Interviewer: The surface this nanobody covers is a helical face of the lactose-specific IIa component of the PTS system, from the Terrabacteria group.

The target sequence is: MDKTTIEQLNSAAMQIILHAGDCRNLLNEAINDLLDDKSEEEVKEKITQAKKEITKAHVIQTDMIQSSINEEELQTTLLFTHAQDTLMTINSEVNLVQSMIRLYRKLEK

The starting binder is: EVQVVESGGGLVQPGGSLRLSCAASGFTFSEDVVAVAWYRQAPGNQHERVAIIVDDGYIIYRDSVKGRFTISRDNAKNTGYLQMNSLKSEDTAVYYCATILVDVDPDPGEFDYWGQGTQVTVSS

Folding the sequences together gives this model.
Amino acid sequence: MDKTTIEQLNSAAMQIILHAGDCRNLLNEAINDLLDDKSEEEVKEKITQAKKEITKAHVIQTDMIQSSINEEELQTTLLFTHAQDTLMTINSEVNLVQSMIRLYRKLEK
Amino acid sequence: EVQVVESGGGLVQPGGSLRLSCAASGFTFSEDVVAVAWYRQAPGNQHERVAIIVDDGYIIYRDSVKGRFTISRDNAKNTGYLQMNSLKSEDTAVYYCATILVDVDPDPGEFDYWGQGTQVTVSS
């Protein structure tokens, strides 16, 4: 694997971890806002911001995977593998948090 | 109506410059667009990524255009750009702009809107 590909994979991994971490922080803020009786609009804004961050991470992952396949040398780095695991975990948290908010609102009525 | 339209293509001599534009209507770059990418396709070739911008921290160029092309976006004008300098004959292709929006549905990650393309021809 050439040096440029390794550098690109690790740089992408750091960006994925950054955006996934920002997403998780926003999800936590949204739940706290919900529990503090903040408005529906305020909670929704935090979820929208979180989805924007995780979407950035997904785009970076997809772009890097597509580039690796086209180079005929399908390899990864330990950091990129960690970033993919982080991304998938946080993506599941986004889905669960949205479902929990919907359930909470329905039961609160 | 939601669409993306490329412009700025044309015929240019080797060493020349062109600036491609990717204008969006029906959605806003600052609120809705996560990423802008430029792809190109020459006859007989597959689509290839020329450049992608997600934010200031993730901007990637194809190796063959690095240092010559610059991708950017202007959220106030709802427009993405590809500045192409030092053009070569091998840059001749149809150039496509693609956008990814913030996804309120369950499966994000695909390019949501593509334009019809703009022709760039570099020849003597």

How do they meet?

Designer: Every structure and outcome here is computed, with nothing measured. Numbering is sequential along each chain and follows no antibody scheme. All three binder CDRs lie against the target stretch from Lys52 to Asp63. CDR2 also reaches target His19, while framework Arg49 forms a salt bridge with target Asp63 and a hydrogen bond to Ser67.

Interviewer: The first step changes binder Ile52 to His and Asp55 to Gly, both in CDR2. What happens?

Designer: Predicted affinity is far lower. Ile52 rested against target Asp63, and Asp55 hydrogen-bonded to target His19. The variant cannot be placed reliably, and neither substitution can be blamed alone.

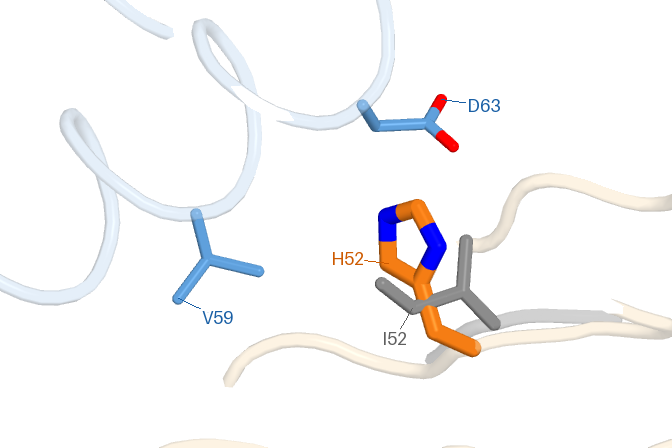
Binder Ile52 to His, with the old side chain gray, the new one orange, and target Val59 and Asp63 blue. The close-ups each come from a single predicted structure, whose polar contacts are dashed; the discussion ignores those that don't recur across predictions.

Interviewer: And Gly57 to Glu, in the same loop?

Designer: Predicted binding is essentially unchanged. Glycine grazed target Gln15; glutamate finds no lasting partner, and the binder shifts. The start remains the running best.

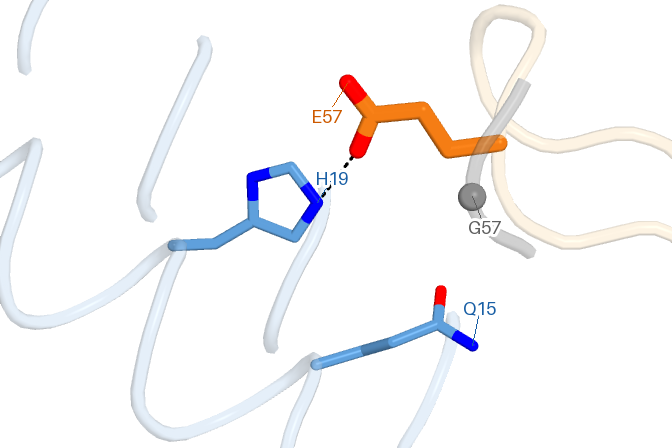
Binder Gly57 to Glu, with target Gln15 and His19.

Interviewer: What about Gly57 to Arg?

Designer: That is a predicted gain, and it becomes the running best. Arginine only brushes target Gln15 and Leu18, and binder Arg49 loses its hydrogen bond to target Ser67, so the contacts leave the gain unexplained.

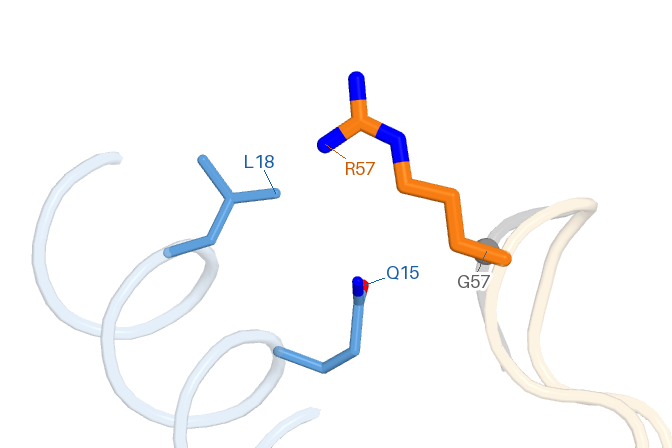
Binder Gly57 to Arg, with target Gln15 and Leu18.

Interviewer: Then Arg57 to Trp?

Designer: It is predicted to be very damaging, so Arg57 stays. Tryptophan lies against target Gln15, and binder Asp55 trades its hydrogen bond to target His19 for a salt bridge with Lys56. Binder Tyr58 loses both packing and hydrogen bonding with target Asp63, suggesting that the bulky ring unsettles its neighbor.

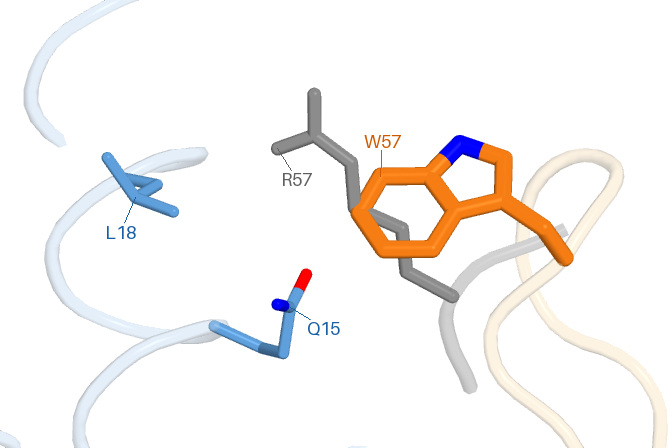
Binder Arg57 to Trp, with target Gln15 and Leu18.

Interviewer: How do Tyr58 to Gln in CDR2 and Asp105 to Gly in CDR3 fare?

Designer: Predicted binding is reduced. Tyrosine covered target Ile60, Asp63 and Met64, whereas glutamine meets Lys56 as the binder repositions. Asp105 hydrogen-bonded to target Asn91, while glycine only skims Asn95. Either loss could matter.

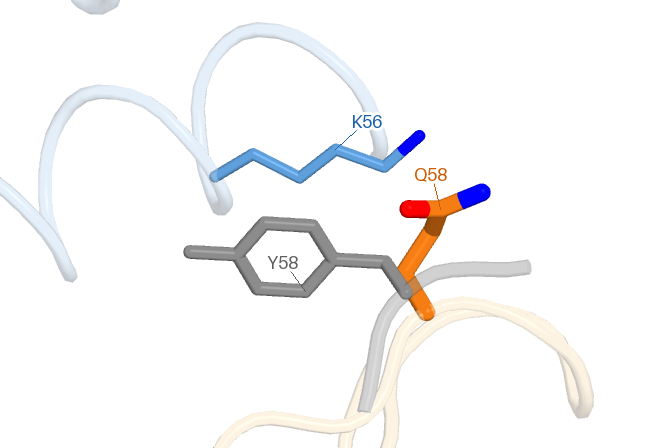
Binder Tyr58 to Gln, with target Lys56 and the old binder laid onto the new pose.

Interviewer: What of Phe29 to Trp in CDR1, with Tyr58 to Ile?

Designer: The predicted loss is large, and no dependable pose emerges. Phe29 had only a faint contact with target Lys52. Isoleucine lacks the ring and hydroxyl that Tyr58 used, a plausible cause, though this step cannot separate the substitutions.

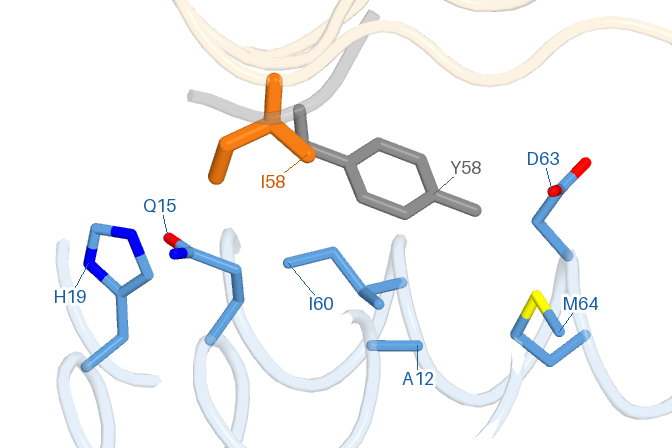
Binder Tyr58 to Ile, with target residues including Ile60, Asp63 and Met64.

Interviewer: And Glu31 to Gln, in CDR1?

Designer: It is computed to be neutral and is not kept. Glutamate scarcely reached target Lys52, and glutamine has no consistent contact, so this charge seems to contribute little.

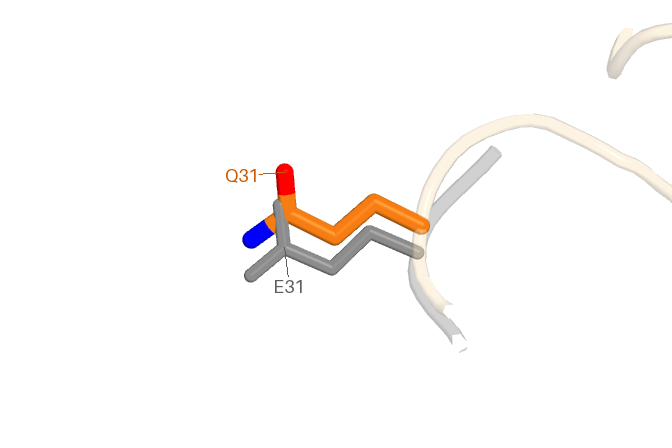
Binder Glu31 to Gln, with no target residue close enough to draw.

Interviewer: What comes of binder Ile60 to Asn in CDR2, with Ile100 to Lys in CDR3?

Designer: Predicted affinity is higher, and both join Arg57 in the running best. Asparagine hydrogen-bonds to target Asp63, which isoleucine hardly reached. The long Lys100 keeps the contact with target Val59 and adds Thr55. Elsewhere, binder Arg49 regains target Ser67, binder Ile52 settles on target Asp63, and binder Val54 reaches target Ile60, although binder Asp55 loses its hydrogen bond to target His19. The credit belongs to the pair.

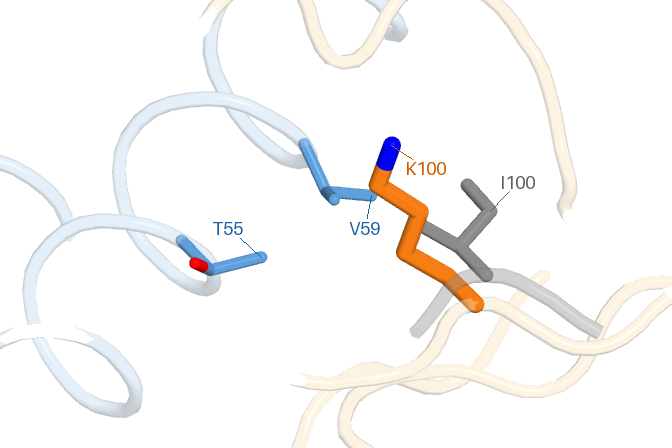
Binder Ile100 to Lys, with target Thr55 and Val59.

Interviewer: How about Val104 to Phe and Gly109 to Thr, both in CDR3?

Designer: They are predicted to be tolerated, without being carried forward. Phenylalanine leans on target Lys51 where valine had no regular partner, and threonine firms up glycine's light contact with target Thr62. The added packing brings no evident benefit.

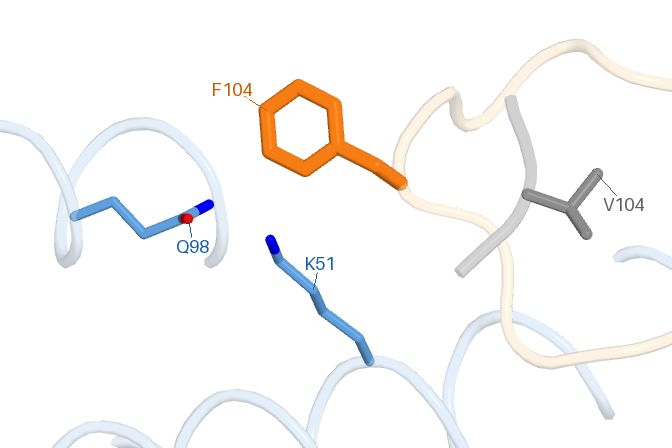
Binder Val104 to Phe, with target Lys51 and Gln98 and the old binder laid onto the new pose.

Interviewer: What does Tyr58 to Trp do?

Designer: Predicted affinity stays about level, and tyrosine is retained. Tryptophan covers the same target Ala12, Ile60, Asp63 and Met64 and adds Gln15, but drops the hydrogen bond to Asp63. Broad aromatic packing may matter more than that bond, or compensate for it.

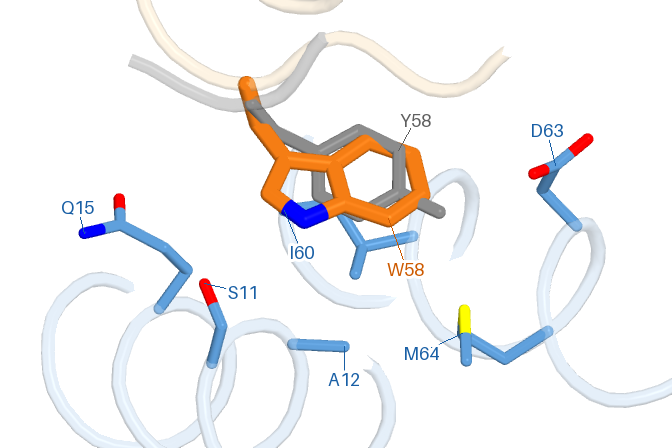
Binder Tyr58 to Trp, with target residues including Ala12, Gln15, Ile60, Asp63 and Met64.

Interviewer: And Val54 to Met, in CDR2?

Designer: That is computed to be unfavorable. Like valine, methionine contacts target Lys56, Val59 and Ile60, but packing is lost between binder Asp55 and target Lys56, and between binder Tyr58 and target Met64. The longer side chain probably crowds its neighbors.

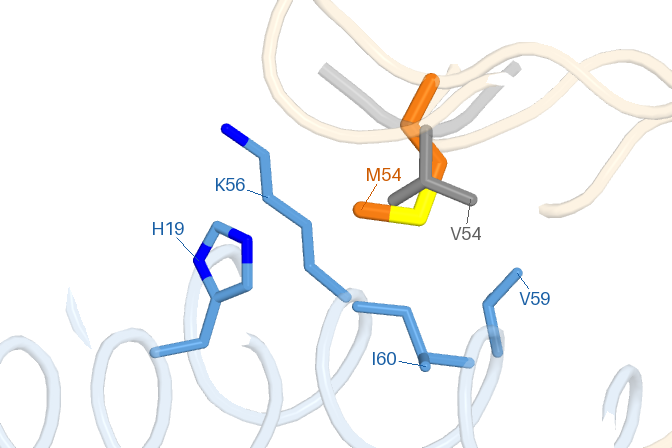
Binder Val54 to Met, with target His19, Lys56, Val59 and Ile60.

Interviewer: What about Lys100 to Thr?

Designer: Predicted affinity is lower. Threonine holds on to target Val59 but loses Thr55, which suggests that lysine's reach is useful.

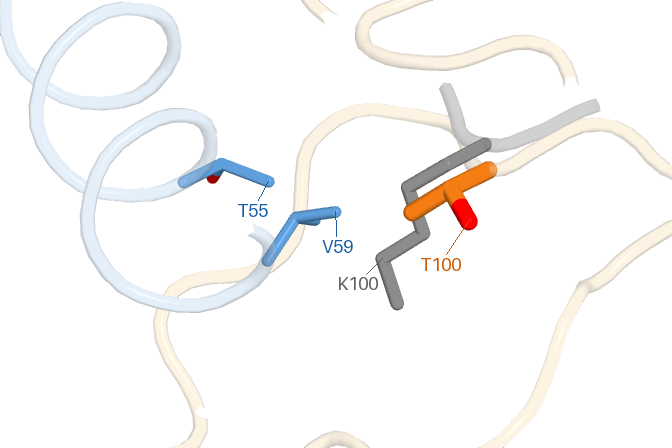
Binder Lys100 to Thr, with target Thr55 and Val59.

Interviewer: Next comes Tyr58 to Met, with Pro108 to Ile in CDR3.

Designer: Together they give a predicted loss. Of tyrosine's target partners, methionine keeps only Ile60, and isoleucine gives up proline's packing against target His58. Both remove contacts, so either may be responsible.

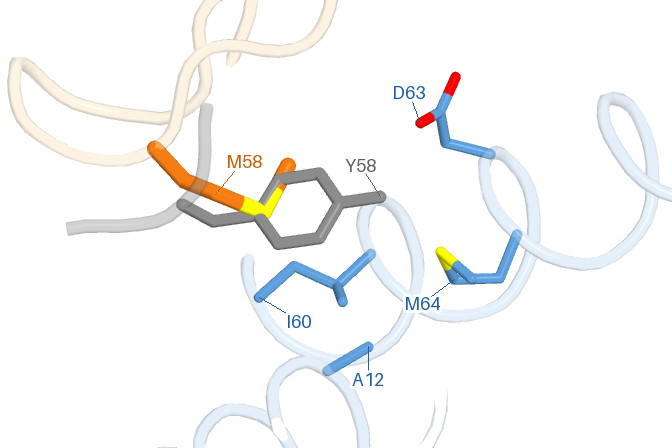
Binder Tyr58 to Met, with target Ala12, Ile60, Asp63 and Met64.

Interviewer: And Asp55 to Lys?

Designer: Predicted binding is sharply reduced. Aspartate sat against target His19 and Lys56, forming a salt bridge with the latter. A positive charge would probably repel that lysine, although there is no trustworthy pose to show it.

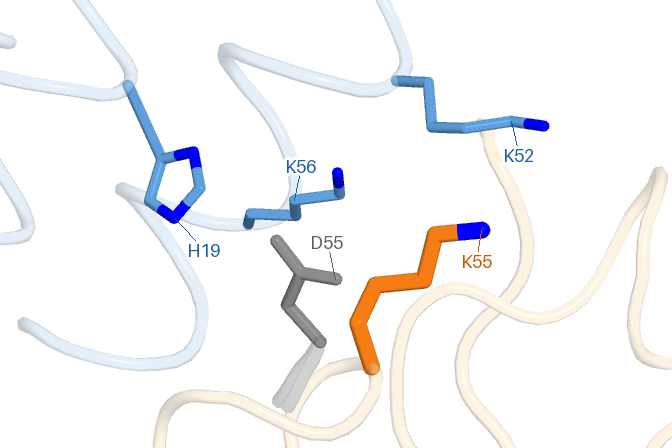
Binder Asp55 to Lys, with target His19, Lys52 and Lys56.

Interviewer: How do Pro106 to Tyr and Gly109 to Tyr compare, in CDR3?

Designer: Predicted binding is much the same, and neither is kept. Tyr106 skims target His58 and Asn91 as proline did, while Tyr109 meets target Thr62 more fully than glycine. Again, extra bulk here seems to add little.

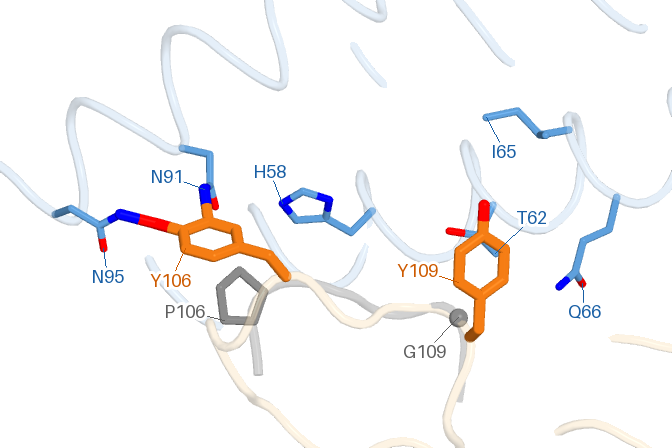
Binder Gly109 to Tyr and Pro106 to Tyr, with target residues including His58, Thr62 and Asn91.

Interviewer: What happens with Tyr58 to Arg?

Designer: It is predicted to be damaging. Arginine lies against target Gln15 and Ile60, giving up Ala12, Asp63 and Met64, and binder Val54 loses target Val59. The binder's own framework Asp63 no longer sits near the like charge of target Glu71, but that apparently cannot offset the lost contacts.

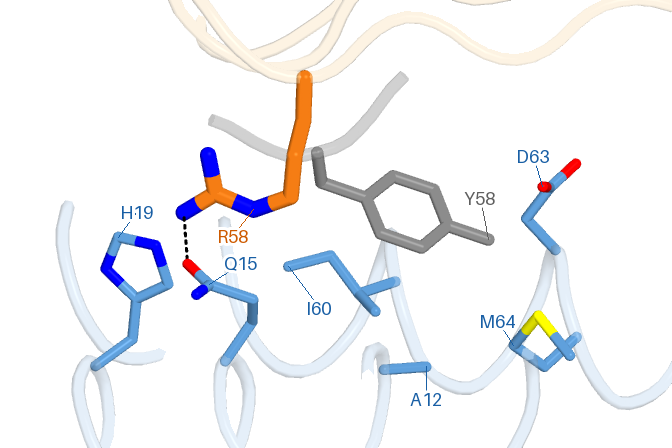
Binder Tyr58 to Arg, with target residues including Gln15, Ile60, Asp63 and Met64.

Interviewer: And Val34 to Thr in CDR1, with Lys100 to Gly?

Designer: The pair is computed to be highly unfavorable, leaving the pose uncertain. Val34 rested on target Thr55 and Lys56, and binder Lys100 on target Thr55 and Val59. Making one polar and removing the other side chain may undermine their shared patch.

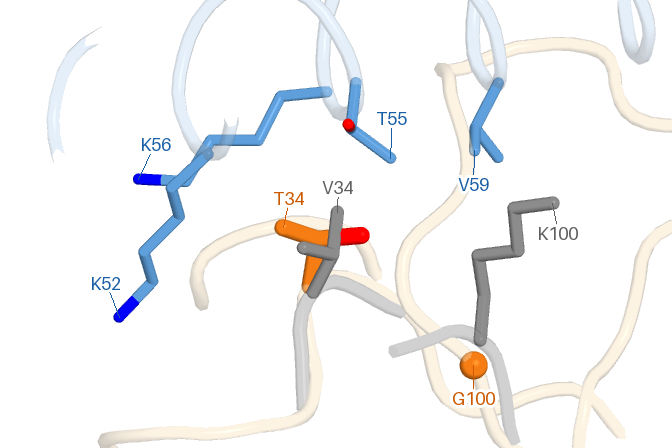
Binder Val34 to Thr and Lys100 to Gly, laid onto the earlier design's pose, with target Lys52, Thr55, Lys56 and Val59.

Interviewer: What about Val34 to Glu?

Designer: Predicted affinity hardly moves, so valine stays. Glutamate keeps target Thr55 and Lys56 and adds Lys52, which also gains a backbone hydrogen bond with binder Glu31. However, binder Asp55 loses its salt bridge to target Lys56, and binder Val54 loses target Ile60. These effects may cancel.

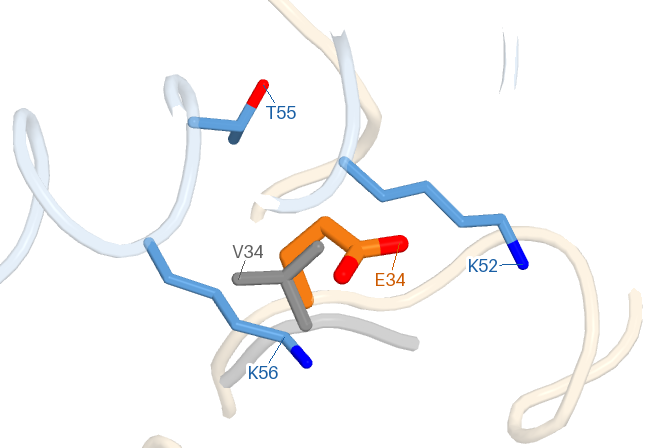
Binder Val34 to Glu, with target Lys52, Thr55 and Lys56.

Interviewer: And Arg57 to Lys?

Designer: It is predicted to be tolerated, with no gain, and arginine remains. Both are flexible, positive side chains that only graze target Gln15, which may make them interchangeable.

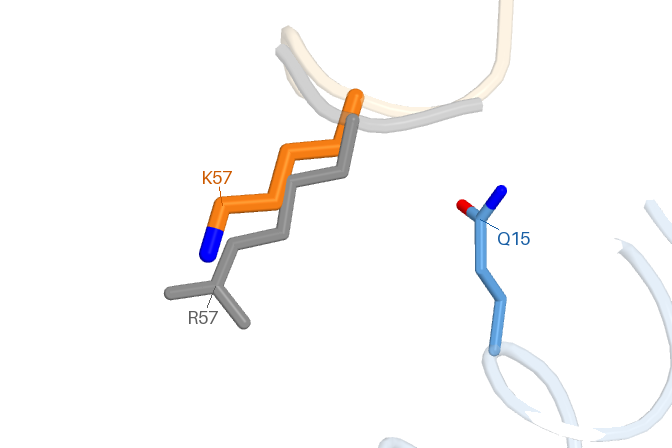
Binder Arg57 to Lys, with target Gln15.

Interviewer: Which design is best overall?

Designer: The one carrying Gly57 to Arg, Ile60 to Asn and Ile100 to Lys. Its predicted affinity is far higher than the starting binder's, with moderate confidence in the modelled interface.

Its sequence is: EVQVVESGGGLVQPGGSLRLSCAASGFTFSEDVVAVAWYRQAPGNQHERVAIIVDDRYINYRDSVKGRFTISRDNAKNTGYLQMNSLKSEDTAVYYCATKLVDVDPDPGEFDYWGQGTQVTVSS

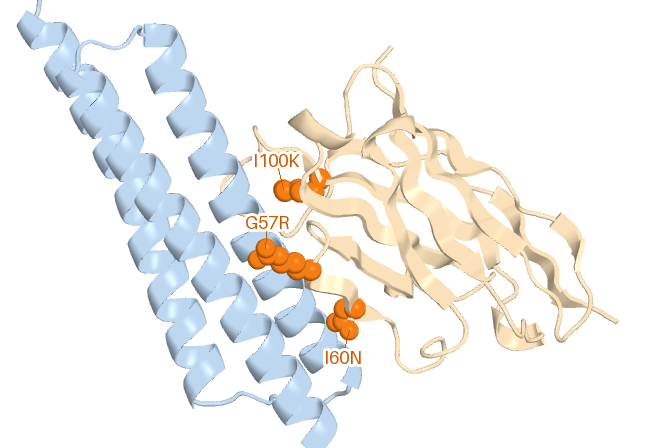
The whole final complex, with the target pale blue, the binder pale orange, and side chains that differ from the start as orange spheres.

Interviewer: So what does this target want from a binder?

Designer: The predictions favor a closely fitted CDR2. That means an aromatic ring, Tyr or Trp, at binder position 58 over target Ala12, Ile60, Asp63 and Met64; a compact Val54 against target Lys56, Val59 and Ile60; and an acidic Asp55 beside target Lys56. Position 57 does best with Arg or Lys. Around target Asp63, the best design offers packing from Ile52 and polar partners in Arg49 and Asn60, though none is varied alone.

In CDR3, they favor a side chain like Lys100, long enough to span target Thr55 and Val59. Binder position 34, covering target Thr55 and Lys56, accepts Val or Glu. They disfavor Met at binder position 54, a positive charge at 55, Trp at 57, losing the ring at 58 and shortening 100, while extra bulk at 104, 106 and 109 brings no predicted advantage.